User: What is the target?

Expert: It is a DUF2187 domain-containing protein from Lactobacillaceae, or possibly one domain of it.

User: The binder is a nanobody, and both chains are numbered sequentially, without an antibody scheme.

Target: MAELHVGDVVTAKKFGPFEHDFGGELEKVYENSALVLIDDYNDGDSMTVSEMNRRAVVKNDDITVIKAAPVPEPDPEEETDEDDDKK

Starting nanobody: EVKLVESGGGLVQPGGSLRLSCAASGRISDILYMGWYRQTPGKQRDLVAGILASGRTHYGDSVKGRFTISRDNTKNTVYLQMNSLKPEDTAVYYCAAQGFDESRDEWGNYWGQGTQVTVSS

In silico complex, binder last:
């Protein structure tokens, strides 16, 4: 099953204060969400991005991976399980 | 444990007003965003209103001009003043927050259990 990883380059569906979809790199991954460090956004959202310190916590279902993180040490067990024992 | 508790829902006539409250409790810090969403059966949750830590607000198009969101930072509480209510505003209203859970040492999005608002004559 595809999982989100720190360092993945993603797009995120707009929510809350954002008027447009935005993009960035995953800084942290949680059970049902991930913290996006925003680096690609519409100019109309520039104030929102600044006010949120370039960060947004986004539901997993609203995240699309554009480019997977470089894999310095892949976890060979990740294809055998749910996302419940990942550290 | 971070919890959001909504209150203030109920039955009201068209044209009436309600004020919703949502209090965040538990060991939460650095709340970047609090807001209200609503859901009718068979549909996804729609944005109603939100407020950022800076105090900047935003509203869904269908409620702009009628609803006002505000925040009491001393209580981690957000309010939604709903005026000129219409039958189309009937929904379960959910409070949401983005913040840091000190007990779990992580950022998260949190949701309340919802409060029913019914606008009917």

Where is the site?

Expert: It spans the target's loops at F15–P17 and Y30–N32, strand residues S33, L35 and A56–K59, and helical residues M47, T48, E51 and M52. Every structure and binding outcome here is computed, not measured.

User: Do S54A in CDR2 and N109H in CDR3 confer improved recognition of the target?

Expert: No; predicted recognition is about the same. Neither the start nor the variant docks reliably, so there are no contacts to compare. The start remains the running best.

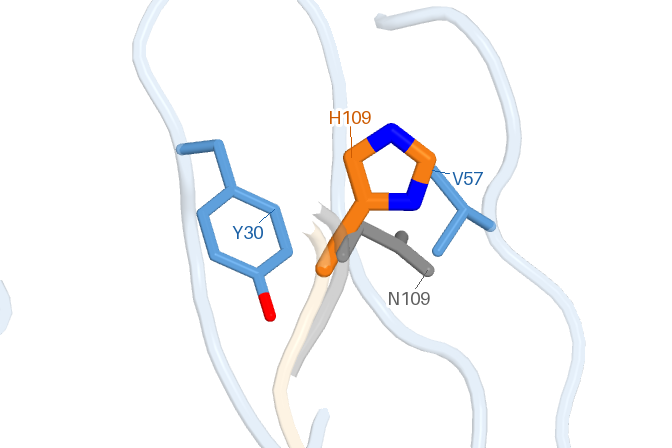
N109H near target Y30 and V57, with the old binder laid onto the new pose, the old side chain gray, the new one orange and target residues blue. These views use one predicted model apiece and draw its polar contacts as dashes; the text counts only contacts that most of the models share.

User: Weaker or stronger: the binder with L52Q and H58Y, both in CDR2?

Expert: Weaker, by prediction, so both are dropped. One substitution adds polarity and the other a larger ring, but with placement still uncertain, contacts cannot explain the loss.

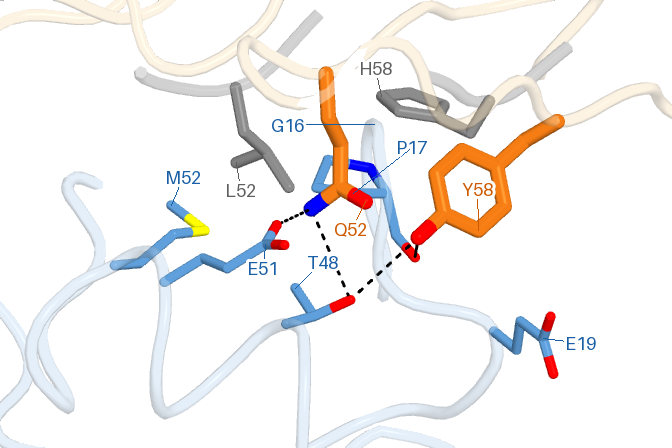
L52Q and H58Y with target G16, P17, E19, T48, E51 and M52.

User: What's the likely effect of R56K in CDR2?

Expert: Likely a loss in binding, so R56 stays. Lysine keeps the charge but offers fewer hydrogen-bond donors. Without a dependable model of either complex, the cause remains open.

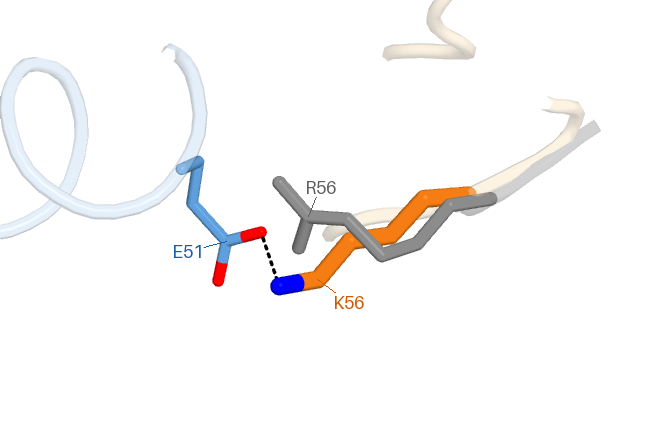
R56K near target E51, with the old binder laid onto the new pose.

User: Would the variant with Q98M and W107E in CDR3 bind better or worse than the running best?

Expert: Better, as predicted, and both are carried forward. The nanobody now settles into a defined position. Its M98 lies against target F15, M52 and V57, a hydrophobic patch suited to a flexible, nonpolar side chain. Its E107 hydrogen-bonds to target Y30, rests against Y30 and V57, and makes a backbone hydrogen bond to S33. Since the substitutions come together, neither gets sole credit.

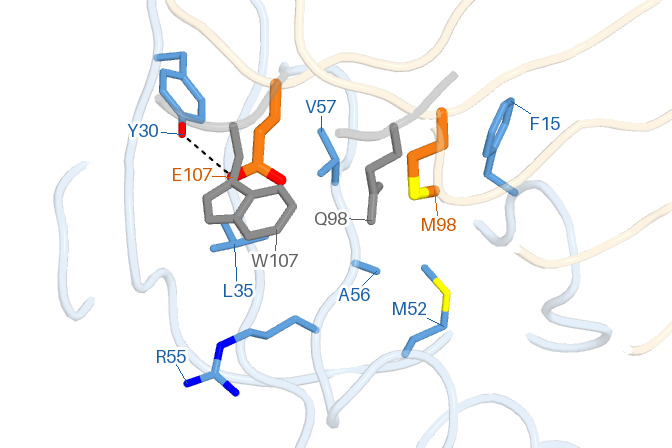
Q98M and W107E with target F15, Y30, L35, M52, R55, A56 and V57.

User: Does L32S in CDR1 improve recognition?

Expert: Yes, predicted recognition improves greatly, giving a new running best. Leucine has no consistent partner, while serine just grazes target M52. Elsewhere, binder E107 gains packing against target L35. Serine adds so little contact that the benefit may come from removing bulk and letting the loops sit better.

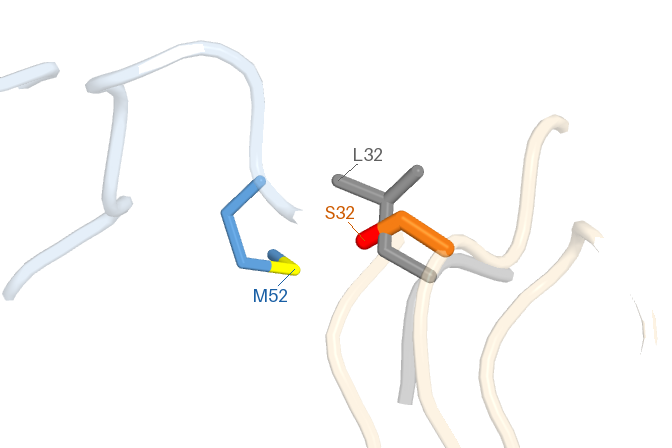
L32S beside target M52.

User: Weaker or stronger: the binder with Y110F in CDR3?

Expert: Weaker in the prediction, so Y110 stays. Either ring only brushes target F15. The lost hydroxyl may matter to the loop itself, but the contacts show no cause.

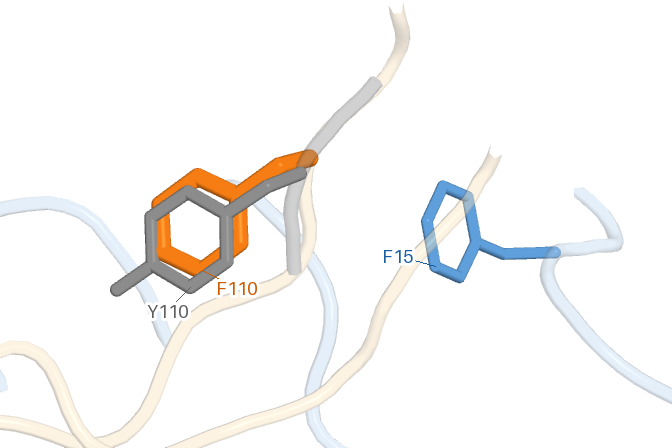
Y110F beside target F15.

User: What's the likely effect of R104E in CDR3?

Expert: Likely a large loss in binding, so R104 is kept. Arginine only skims target N32, whereas glutamate puts a negative charge near target E31. Repulsion may shift the loop: binder E106 loses its packing and backbone-directed hydrogen bond with target N32, and binder E107 loses its hydrogen bond to target Y30. New contacts from binder Y37, S54 and R56 do not compensate.

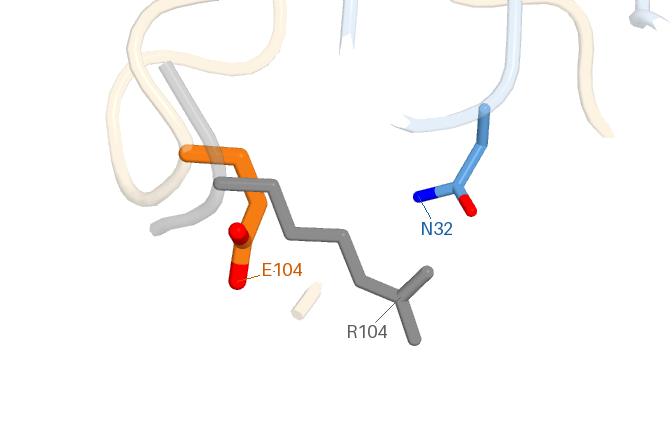
R104E beside target N32.

User: Would the variant with A97W and E106Q in CDR3 bind better or worse than the running best?

Expert: Far worse, by prediction, and neither is kept. Binder A97 lightly touches target F15, while tryptophan finds no lasting contact. Binder E106 lies against target Y30 and N32, hydrogen-bonding to N32 and to the backbone of E31 and N32. Glutamine retains only the Y30 packing. A carboxylate probably suits this target loop better, though the bulky tryptophan could also be responsible.

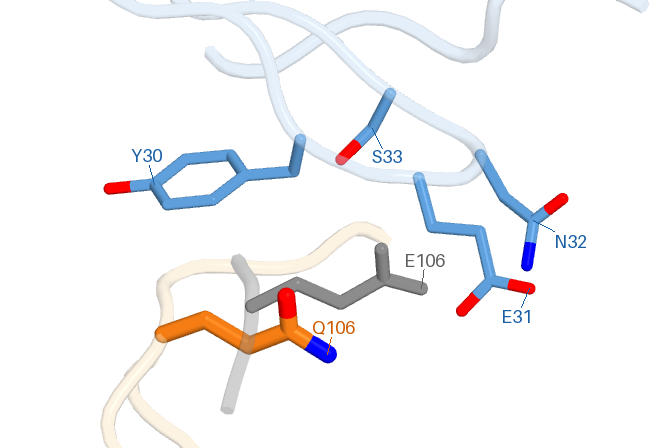
E106Q with target Y30, E31, N32 and S33.

User: Do S32L in CDR1 and N109E in CDR3 confer improved recognition?

Expert: No, predicted recognition worsens sharply, and both are discarded. In the running best, S32 grazes target M52, while N109 lies against target F15 and K59 and hydrogen-bonds to the V57 backbone. The variant cannot be placed reliably. Restoring leucine undoes an earlier gain, but the design with L32 and N109 does dock, so glutamate probably adds harm despite the nearby lysine.

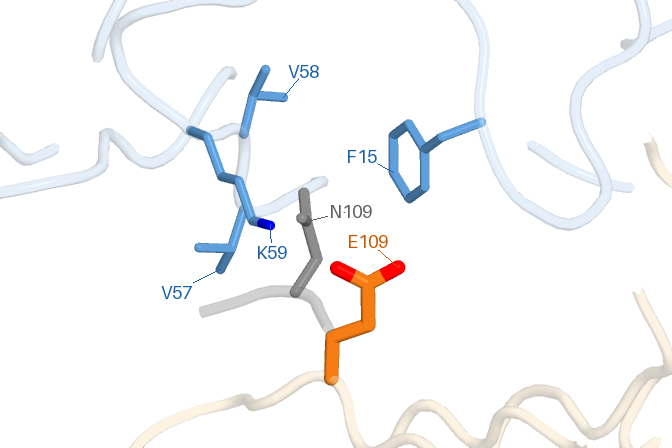
N109E with target F15, V57, V58 and K59.

User: Weaker or stronger: the binder with Y110L in CDR3?

Expert: Much weaker, as modelled, so tyrosine stays again. Its light touch on target F15 gives way to an uncertain complex. With phenylalanine also unfavorable, this step suggests that both ring and hydroxyl matter, perhaps by supporting the shape of CDR3.

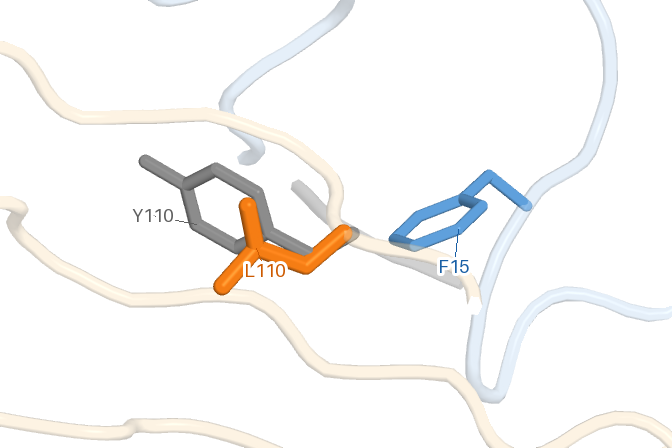
Y110L beside target F15.

User: What's the likely effect of D105T in CDR3?

Expert: Likely a large loss in binding, leaving the running best unchanged. Aspartate hardly meets target Y30, yet the threonine variant has no settled position. That contact explains little. Aspartate often stabilizes turns, and a branched threonine might distort this one.

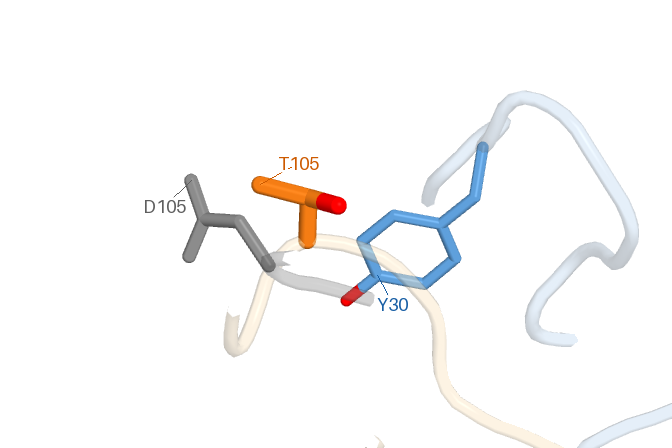
D105T near target Y30, with the variant laid onto the earlier design's pose.

User: Would the variant with H58L in CDR2 and G99L in CDR3 bind better or worse than the running best?

Expert: Better, in the prediction, and both are carried forward. Binder H58 only brushes target E51, whereas L58 sits against the nonpolar ring of target P17. Position 99 has no steady target contact before or after, though replacing glycine could stiffen the loop. Binder S32 now rests against target M52 and binder R56 hydrogen-bonds to target T48, while binder L52 loses its packing with target E51. Either substitution could drive the gain.

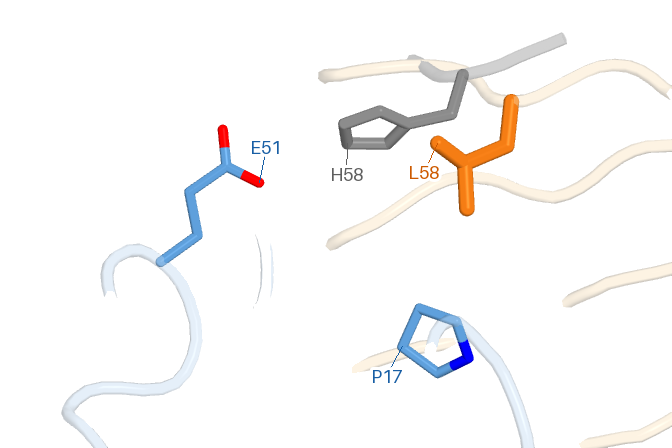
H58L with target P17 and E51.

User: Does S54D in CDR2 improve recognition?

Expert: No, predicted recognition becomes far worse, so S54 stays. Serine is just within reach of target E51, and with aspartate the binder no longer docks convincingly. Repulsion between the carboxylates is a plausible reason.

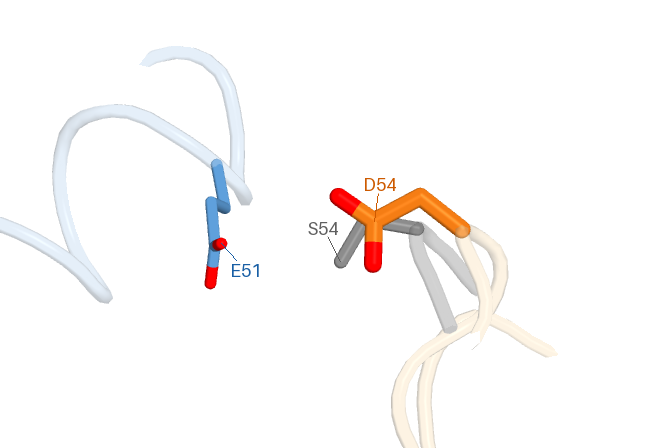
S54D near target E51, with the variant laid onto the earlier design's pose.

User: Weaker or stronger: the binder with S32M in CDR1 and L58F in CDR2?

Expert: Much weaker, by prediction, and neither is kept. Serine and leucine fit against target M52 and P17 respectively, while the bulkier pair leaves the placement unresolved. Crowding would agree with the earlier preference for serine over leucine at binder position 32, but this step cannot separate the substitutions.

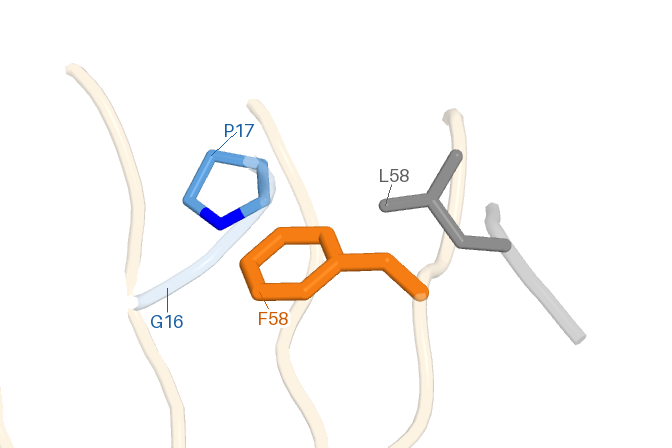
L58F with target G16 and P17.

User: What's the likely effect of Y33W in CDR1 with E107H in CDR3?

Expert: Likely a large loss in binding, so both are dropped. Tryptophan keeps tyrosine's contacts with target G16 and P17 and adds F15, while binder Y37 shifts its packing from target G16 to F15. Histidine still meets target Y30, V57 and S33, but lacks glutamate's hydrogen bond to Y30 and its packing against L35. Those losses may explain the decline, though tryptophan could contribute.

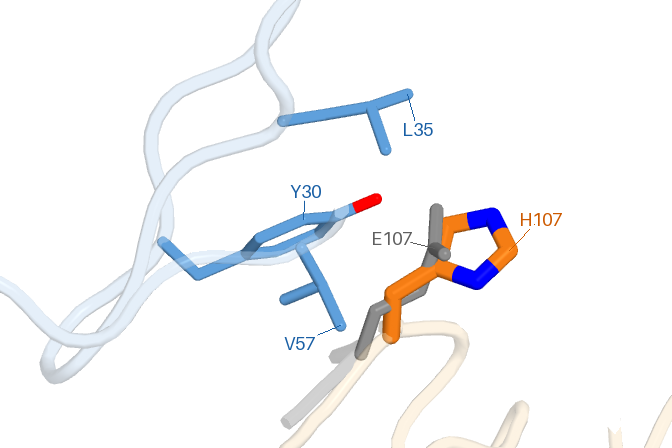
E107H with target Y30, L35 and V57.

User: Would the N109I variant, in CDR3, bind better or worse than the running best?

Expert: Far worse, as computed, so N109 stays. Isoleucine lies against target F15, V57 and V58, but gives up the K59 contact, and its side chain cannot hydrogen-bond to the V57 backbone. Binder Y37, A96 and M98 also lose some packing, although binder S54 and F100 gain contacts. Asparagine's amide may anchor the loop as a hydrogen-bond donor, a role neither isoleucine nor glutamate can fill.

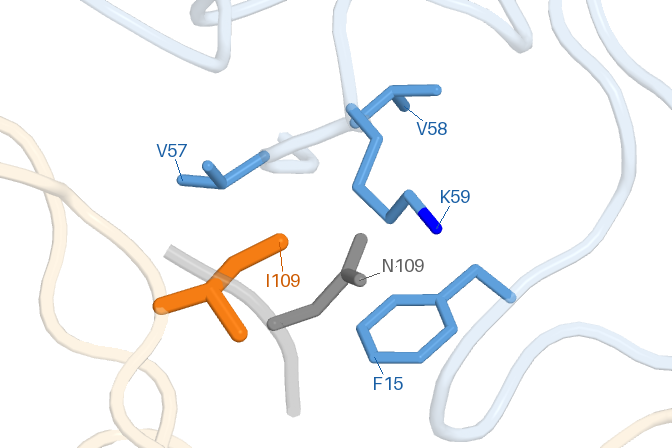
N109I with target F15, V57, V58 and K59.

User: Which design is best overall?

Expert: The one carrying L32S, H58L, Q98M, G99L and W107E. It is predicted to bind far better than the start, with a confidently modelled interface.

Final nanobody: EVKLVESGGGLVQPGGSLRLSCAASGRISDISYMGWYRQTPGKQRDLVAGILASGRTLYGDSVKGRFTISRDNTKNTVYLQMNSLKPEDTAVYYCAAMLFDESRDEEGNYWGQGTQVTVSS

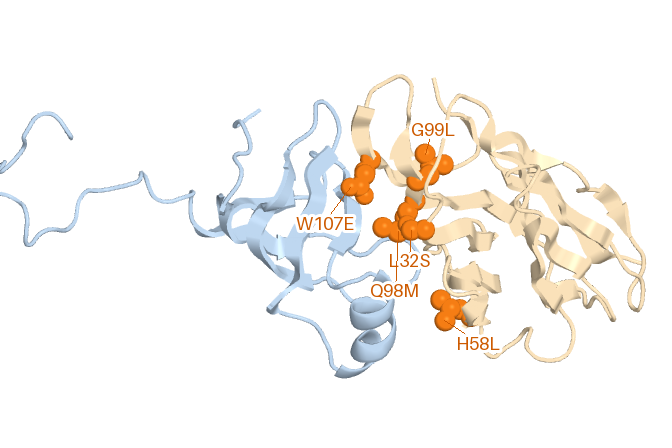
The final complex, with the target pale blue, the binder pale orange and side chains that differ from the start as orange spheres.

User: What does this target want from a binder?

Expert: The predictions favor nonpolar cover over two neighboring areas. Binder A96, M98 and framework W111 gather around target F15, with M98 also reaching M52, A56 and V57. Binder Y33, L52 and L58 cover target P17, while framework Y37 hydrogen-bonds to the target's G16 backbone.

They also favor specific polar partners: glutamates at binder 106 and 107 for the target's Y30–S33 stretch, asparagine at 109 for the target's V57 backbone, and arginine at 56 for a salt bridge to target E51 and a hydrogen bond to T48. A small serine is preferred at binder 32, and D105 and Y110 are worth keeping despite their slight contact.

The predictions disfavor acidic side chains at binder 54 and 104, near target E51 and E31, and trading the hydrogen bond at 109 for hydrophobic contact. Larger aromatics at binder 33, 58 and 97 also fare poorly, though each appears only alongside another substitution.